Fitting a minibinder to an RsbRD N-terminal domain

How do you hold on to a greasy patch with a polar rim? That is the problem posed by our target, an RsbT co-antagonist protein RsbRD N-terminal domain-containing protein from the Bacteroidota/Chlorobiota group. The site presents aromatic and aliphatic side chains on helices, with a short loop alongside. Covering hydrocarbon is generally favorable, but burying a polar group without a partner is costly. All the structures and binding effects here are predictions, not measurements, and they could be mistaken.

The target sequence is: MLYNRFIRVIEDHAESLTEQWIKEVRTNPSTPSYAKLSKEDLHDMVYDIYSKLGYWVKKEESSLKEIAEHFLLTGRKRAQEGYKLSEVVYANILARVVLWQYITDEGIVSEGIDLNRAFEFSQRLSYFFDKAIYFITVGFESTHIEEHKLREEGGFFDKVFDTFRIWLIRDIS

The starting binder is: MKKLSEYSNKDMIEIFKKLIKKDPLNQAKIDALGFAFHQLNYSDDPDSDESQEALASVIEFINQ

Predicted starting complex, target first:
Amino acid sequence: MLYNRFIRVIEDHAESLTEQWIKEVRTNPSTPSYAKLSKEDLHDMVYDIYSKLGYWVKKEESSLKEIAEHFLLTGRKRAQEGYKLSEVVYANILARVVLWQYITDEGIVSEGIDLNRAFEFSQRLSYFFDKAIYFITVGFESTHIEEHKLREEGGFFDKVFDTFRIWLIRDIS
Amino acid sequence: MKKLSEYSNKDMIEIFKKLIKKDPLNQAKIDALGFAFHQLNYSDDPDSDESQEALASVIEFINQ
């Protein structure tokens, strides 16, 4: 797999990436609800994504279910806290923007083989963030369901994951 | 402007950095640059019309 050293360098700088993302969401007019949050609260929102980036961008079925649960619960929590869906989606988009700015600014792409890896990574990153946005949206729609009923066998998570896996994995073309 | 075969890998890296600075969310342009980069390094005919058009599209976008 192409991911390993390229992605590992990014993961090793997760704290710097998180700090840059915090600066962006606190000052961006498209994420006004984020401007009033503490640094500690904001840190917890994105740090796990950057520090475990290789795990999140994998195409394995086990990571898909964990991605679904994570972003669904994130979306649900933001909806319960009164956020607009659009600003939560935009904050997620900014996480991708910050990551790309970091990659280009820090000299991670210095040779042709690095650039080839960056192109492959861009497709995996786009796929990951598309899934994240979808599950955030599902989370926003789930606030009427009690949390303990989300996780039960055959419950909401299982049904959402099975539906998404069937449609996404099957070639709809 | 100049033919794709006249670009170095270092030139392509600089174009990539400019593209990301311009708009890191434009996957279509990132993919077009990736295609041009692939043609430069692995194609028997890197100066094909298709390869030249892909690179030109990226450069034009960067300069908007």
């Amino acid at each position: 797999m192409l991911y390993n050293r390229f992605i590992r360098v990014i993961e090793d700088h997760a704290e710097s990436l998180t700090e840059q993302w915090i600066k962006e969401v606190r000052t961006n007019p498209s994420t006004p609800s984020y401007a009033k949050l503490s640094k500690e609260d904001l840190h917890d929102m994105v740090y796990d994504i950057y520090s475990k980036l290789g795990y999140w961008v994998k195409k394995e079925e086990s990571s898909l279910k964990e991605i679904a649960e994570h972003f669904l619960l994130t979306g649900r929590k933001r909806a319960q806290e009164g956020y607009k869906l659009s600003e939560v989606v935009y904050a997620n988009i900014l996480a991708r923007v910050v990551l790309w700015q970091y990659i280009t600014d820090e000299g991670i792409v210095s040779e042709g083989i690095d650039l080839n890896r960056a192109f492959e990574f861009s497709q995996r990153l786009s796929y990951f963030f598309d899934k994240a946005i979808y599950f955030i949206t599902v989370g926003f729609e789930s606030t009427h369901i009690e949390e303990h009923k989300l996780r039960e066998e055959g419950g909401f998570f299982d049904k959402v994951f099975d539906t998404f896996r069937i449609w996404l994995i099957r070639d709809i073309s | 402007m100049k033919k794709l075969s006249e670009y170095s890998n270092k030139d392509m890296i600089e174009i990539f950095k400019k593209l990301i600075k311009k708009d890191p969310l434009n996957q279509a342009k990132i993919d077009a640059l990736g295609f041009a980069f692939h043609q430069l390094n692995y194609s028997d005919d890197p100066d094909s019309d298709e390869s030249q058009e892909a690179l030109a599209s990226v450069i034009e976008f960067i300069n908007q």

The binder has 64 residues, so any residue numbered higher belongs to the target. It meets the site with two helices and the loop between them. Each design applies one or more swaps to the running best, which begins as the starting sequence.

The first design is I13K. In the binder's first helix, Ile13 rests against the target's Val109, Ser110, Glu111 and Leu115. Relative to the running best, I13K is predicted to bind worse. Lysine keeps only Leu115, and the binder's Asn9 and Phe37 both lose Gly112. Even with Glu111 nearby, a flexible, charged chain seems a poor substitute for compact hydrocarbon.

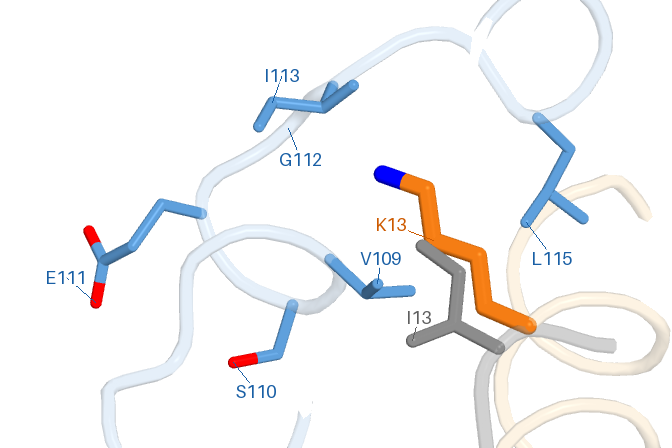
I13K near Val109, Ser110, Glu111 and Leu115, with the old side chain in gray, the new one in orange and target residues in blue. Only one of the repeated predictions is pictured each time, with dashes for its possible hydrogen bonds; only those that persist from model to model count as bonds in the text.

L33R changes a leucine in the second helix that lies against the target's Phe119. As a result of L33R, much of the predicted affinity is lost. No reliable bound arrangement emerges, so there are no new contacts to inspect. Arginine plausibly disrupts a snug, nonpolar fit against the ring.

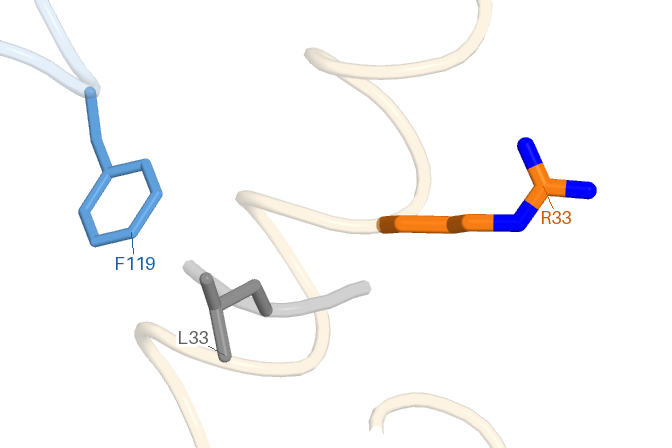
L33R laid onto the earlier design's pose, beside Phe119.

I20L/L25M makes two swaps together. Ile20, in the first helix, touches the target's Trp100 and Thr104, while Leu25, in the loop, touches Ile93, Arg96 and Val97. The I20L/L25M variant is expected to bind the target worse. Both new residues keep the same partners, so the contacts don't explain the drop, and neither swap can be blamed alone.

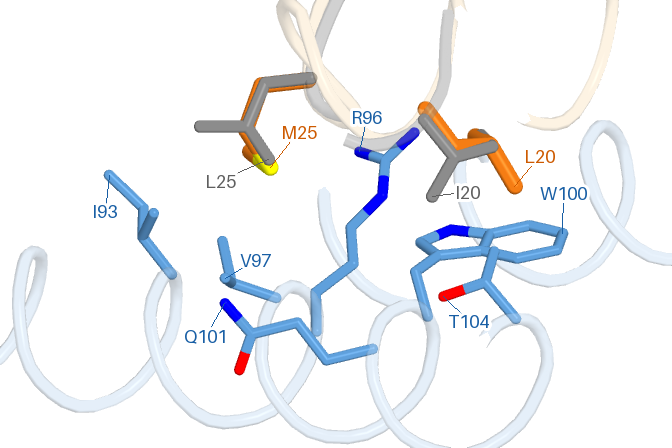
I20L/L25M with Ile93, Arg96, Val97, Trp100 and Thr104.

F16M replaces a ring in the first helix that reaches the target's Trp100, Thr104, Leu115, Ala118 and Phe119. After F16M, the binder is predicted to bind far more loosely. The model cannot place it with confidence. Methionine is hydrophobic too, but it presumably lacks the broad, rigid face needed to span this part of the site.

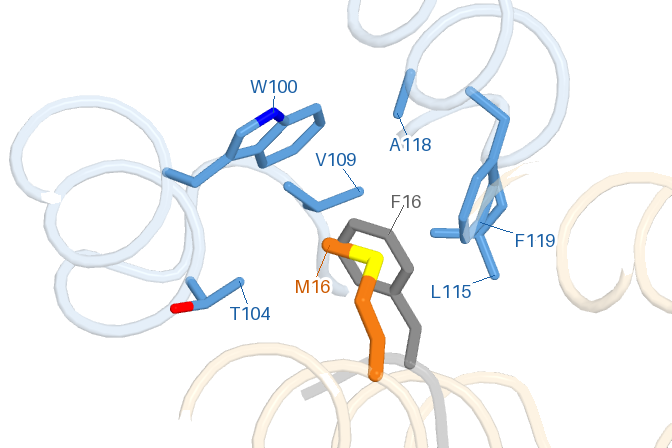
F16M among Trp100, Thr104, Leu115, Ala118 and Phe119.

I13F returns to the isoleucine that sits against Leu115 and the target's loop, from Val109 to Glu111. The computed binding outlook for I13F is very negative. The ring keeps Val109, Ser110 and Leu115 but misses Glu111, and again the binder's Asn9 and Phe37 let go of Gly112. Taken with lysine, this suggests that longer side chains push this end of the interface apart, greasy or not.

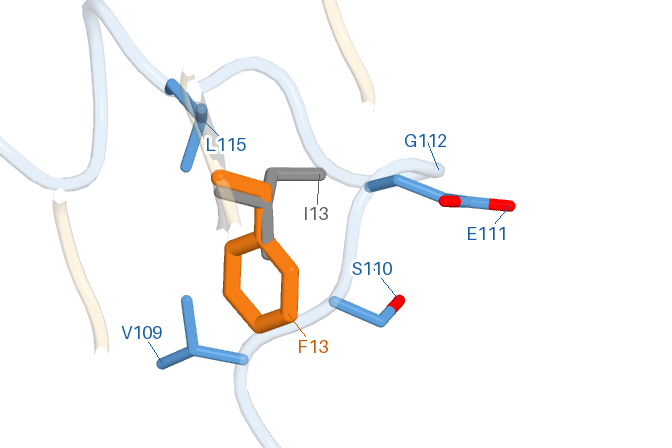
I13F beside Val109, Ser110, Glu111 and Leu115.

L25F puts a ring in the binder's loop, where leucine covers Ile93, Arg96 and Val97. Grafting L25F onto the running best is predicted to loosen its grip on the target considerably. Phenylalanine gains Tyr90 and Leu94 and gives up Arg96. Other contacts shuffle too: the binder's Ile20 and Pro24 reach Gln101 and Ile30 reaches Trp100, while Ile13 loses Ser110, Phe16 loses Ala118 and Pro24 loses Trp100. The ring appears to find room by shifting the binder out of its seat.

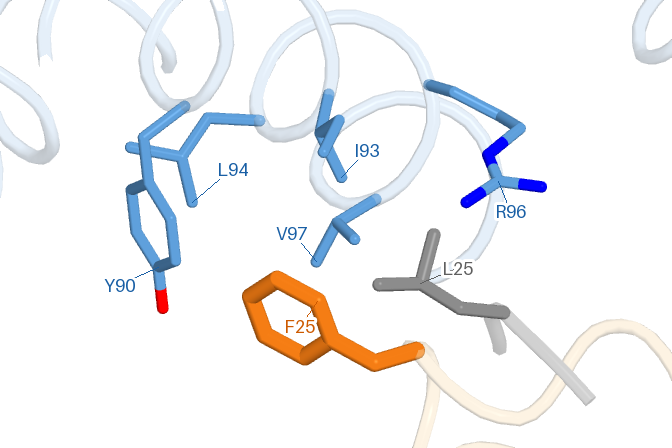
L25F with Tyr90, Ile93, Leu94, Arg96 and Val97.

Next door, P24M replaces the loop proline that lies on the target's Val97 and Trp100. Relative to the running best, P24M is expected to bind much worse. Methionine touches the same residues, so the explanation may lie in the backbone, which proline restrains and could hold in shape for binding.

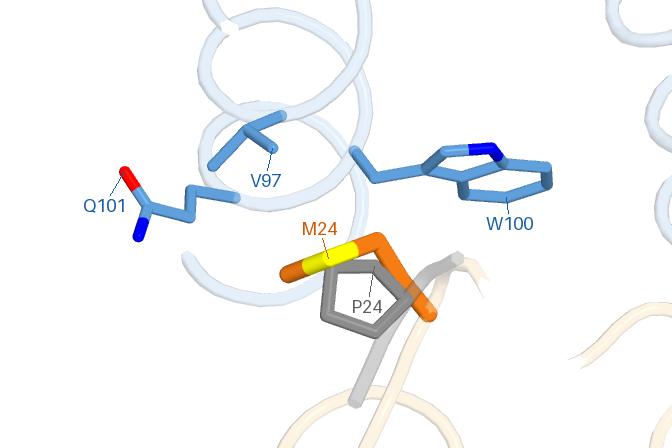
P24M near Val97, Trp100 and Gln101.

H38K changes a histidine in the second helix that has no consistent contact with the target. As a result of H38K, modelled affinity falls sharply. Lysine only grazes the target's Asn116, which hardly accounts for so large an effect. The added positive charge is one suspect.

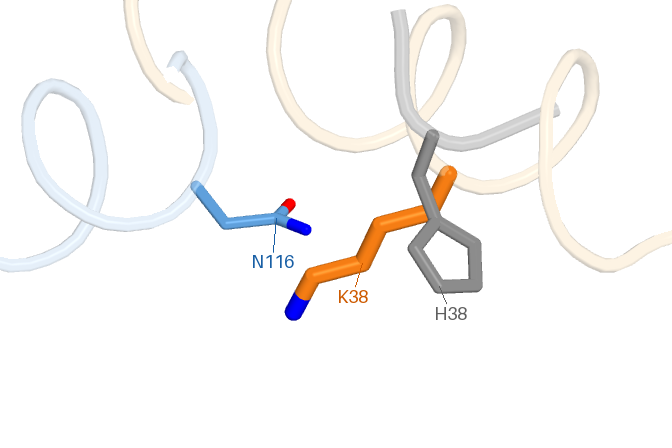
H38K beside Asn116.

D31N turns an acid into an amide in the second helix, where Asp31 brushes the target's Gln123. The D31N variant is predicted to bind the target much worse. Asparagine has no lasting contact, and the binder's Pro24 loses Trp100, although Phe16 gains Val109 and Gln27 settles against Ser122. Since the two side chains are nearly the same shape, the negative charge or its hydrogen bonding seems to matter.

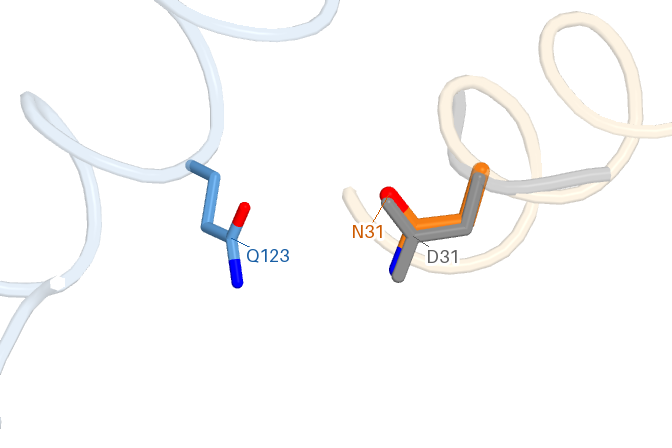
D31N beside Gln123.

M12R alters a methionine in the first helix that only just reaches the target's Leu115. After M12R, the binder is expected to bind more loosely. Arginine makes the same faint contact, but its surroundings change. The binder's Lys10 gains Glu111, and Phe16 and Lys17 gain Val109, while Asn9 and Phe37 lose Gly112 and Pro24 loses Val97. A long, charged residue here may tilt the helix.

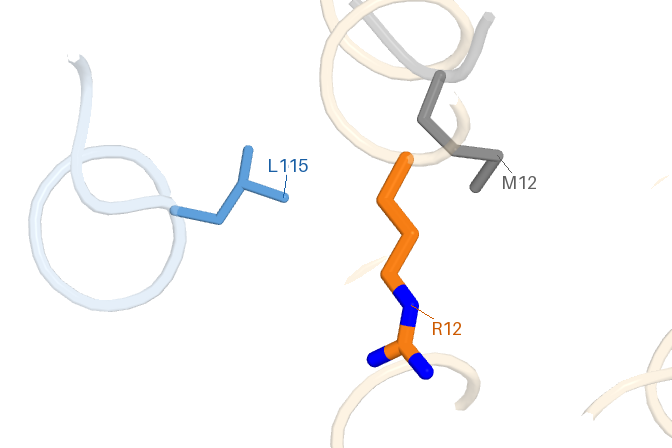
M12R beside Leu115.

N9D turns an amide into an acid early in the first helix, where Asn9 meets the target's Gly112. The predicted binding outlook for N9D is positive, and it becomes the running best. Aspartate keeps the same contact, so packing offers no explanation. Gly112 lies at the start of a target helix, however, where exposed backbone NH groups often favor a nearby negative charge.

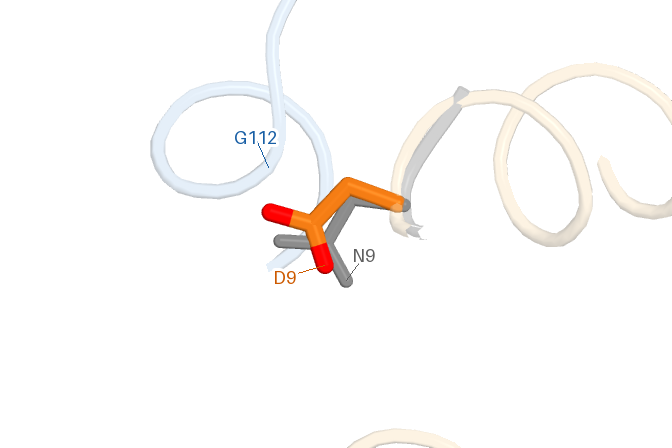
N9D beside Gly112.

K17Y, made with Asp9 in place, replaces a lysine in the first helix that touches the target's Thr104. Grafting K17Y onto the running best is expected to improve its grip, and the swap is carried forward. Tyrosine keeps Thr104, adds Gly107 and Val109, and hydrogen bonds to the backbone of Ile108 and Val109. The binder's Gln27 also nestles against Ser122. The gain could come from these contacts, from having a ring here, or from shedding a positive charge.

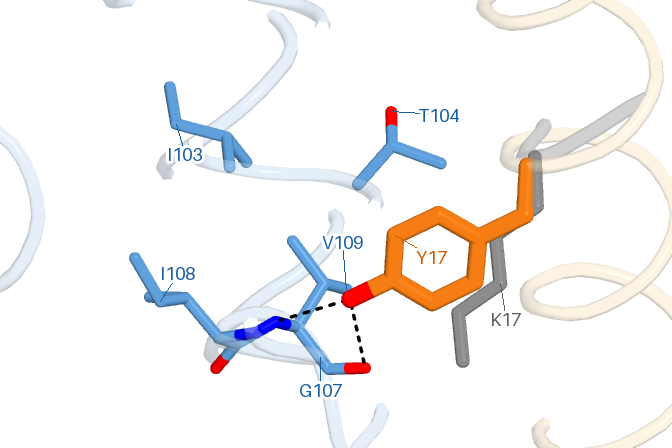
K17Y with Thr104, Gly107, Ile108 and Val109.

L33P revisits the leucine on the target's Phe119, now in a binder carrying N9D/K17Y. Relative to the running best, L33P is predicted to bind far worse. As with arginine, no convincing complex is found. Either replacement removes leucine's fit against the ring, and proline, lacking a backbone NH, may also distort the helix.

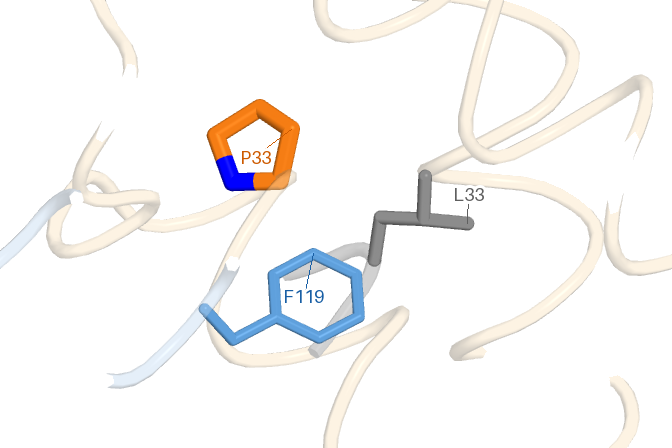
L33P laid onto the earlier design's pose, beside Phe119.

H38Y swaps the second-helix histidine, still without a regular partner on the target, for a larger ring. As a result of H38Y, predicted affinity is neither gained nor lost to any clear degree, and the running best keeps histidine. Tyrosine finds no partner either. The position seems to accept another neutral ring, which fits the idea that lysine's charge was the trouble.

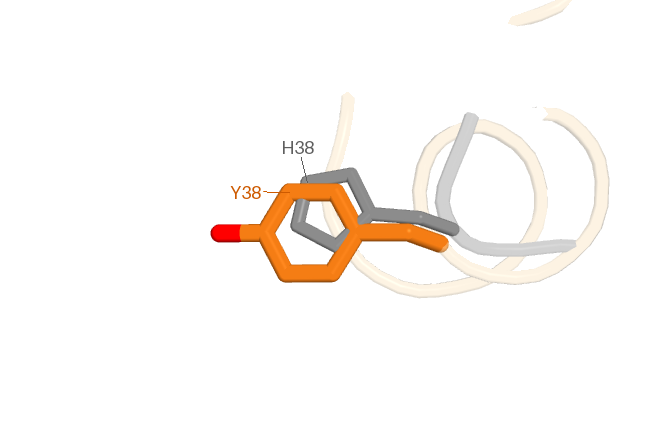
H38Y, with no target residue close enough to draw.

P24L/L33M changes both the loop proline on Val97 and Trp100 and the helical leucine on Phe119. The P24L/L33M variant is expected to bind the target far worse. Both swaps are hydrophobic, yet the model gives no dependable placement. Their effects cannot be separated, though losing the loop's rigidity would be consistent with P24M.

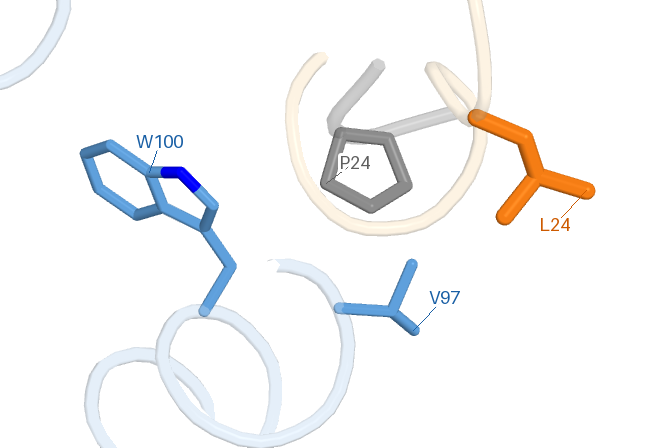
P24L laid onto the earlier design's pose, beside Val97 and Trp100.

D31K reverses the charge of Asp31, which in the current running best hydrogen bonds to the target's Gln123. After D31K, the binder is predicted to bind much more loosely. Lysine makes no stable contact, and the binder's Gln27 loses both its hydrogen bond and its packing with Ser122. Together with D31N, this suggests that the carboxylate helps secure the polar edge of the interface.

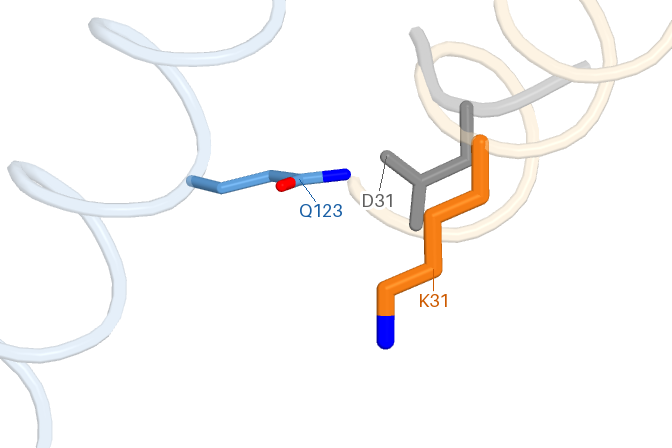
D31K beside Gln123.

Y17H/A32D changes both helices. Tyr17 lies against the target's Thr104, Gly107 and Val109 and hydrogen bonds to the backbone of Ile108 and Val109, while Ala32 has no persistent target contact. The computed binding outlook for Y17H/A32D is positive, and it becomes the running best. Histidine touches only Thr104 and Asp32 stays clear of the target, so the contacts don't explain the gain. Extra negative charge might help, but neither swap is tested alone. Tyrosine's hydrogen bonds are evidently dispensable in this combination.

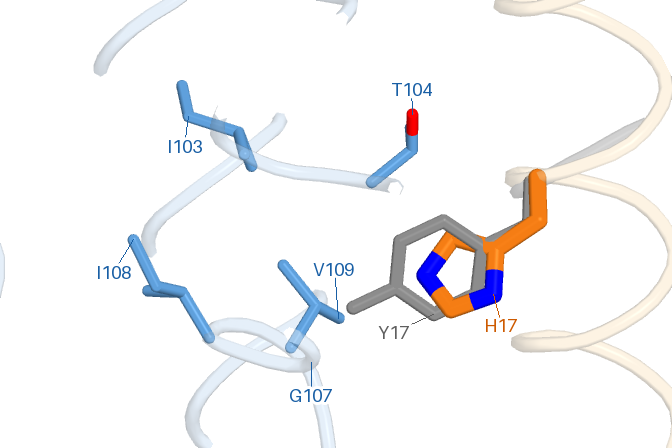
Y17H with Thr104, Gly107, Ile108 and Val109.

The best design overall is therefore N9D/K17H/A32D, which has a confidently modelled interface and is predicted to bind far better than the starting binder.

Its sequence is: MKKLSEYSDKDMIEIFHKLIKKDPLNQAKIDDLGFAFHQLNYSDDPDSDESQEALASVIEFINQ

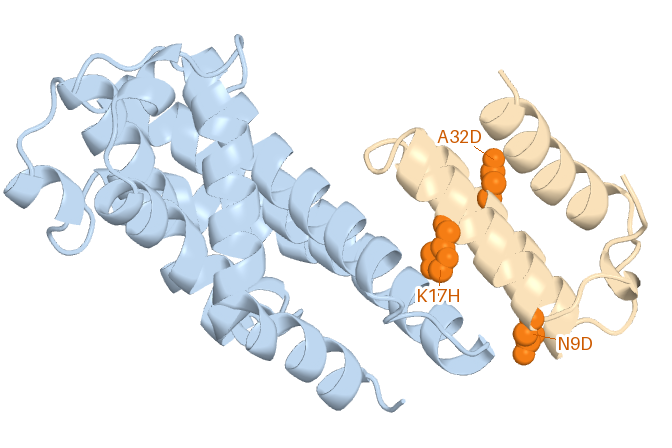
The final complex, with the target in pale blue, the binder in pale orange and the side chains that differ from the start as orange spheres.

So what does this target want? The predictions favor a closely fitted hydrophobic core. On the binder, that means an aromatic Phe16 between the target's Trp100 and Phe119, a compact Ile13 against the target's loop, and Leu33 on Phe119. In the binder's loop they favor a rigid Pro24 on Val97 and Trp100, and a medium-sized Leu25 beside Ile93. Ile20 also covers Trp100, while Ile30 and Phe37 lie on Phe119, though none of these is tested alone.

At the rim, the predictions favor acids: Asp9 by the target's Gly112 and Asp31 near Gln123, close to where Gln27 hydrogen bonds to Ser122. Position 17 does well with a ring against Thr104, either tyrosine or histidine paired with Asp32. They disfavor extra bulk at 13 and 25, methionine at 16 and 24, and proline at 33. Every swap that introduces lysine or arginine, or removes the acid at 31, is also predicted to weaken binding, so avoid making this face of the binder more positive.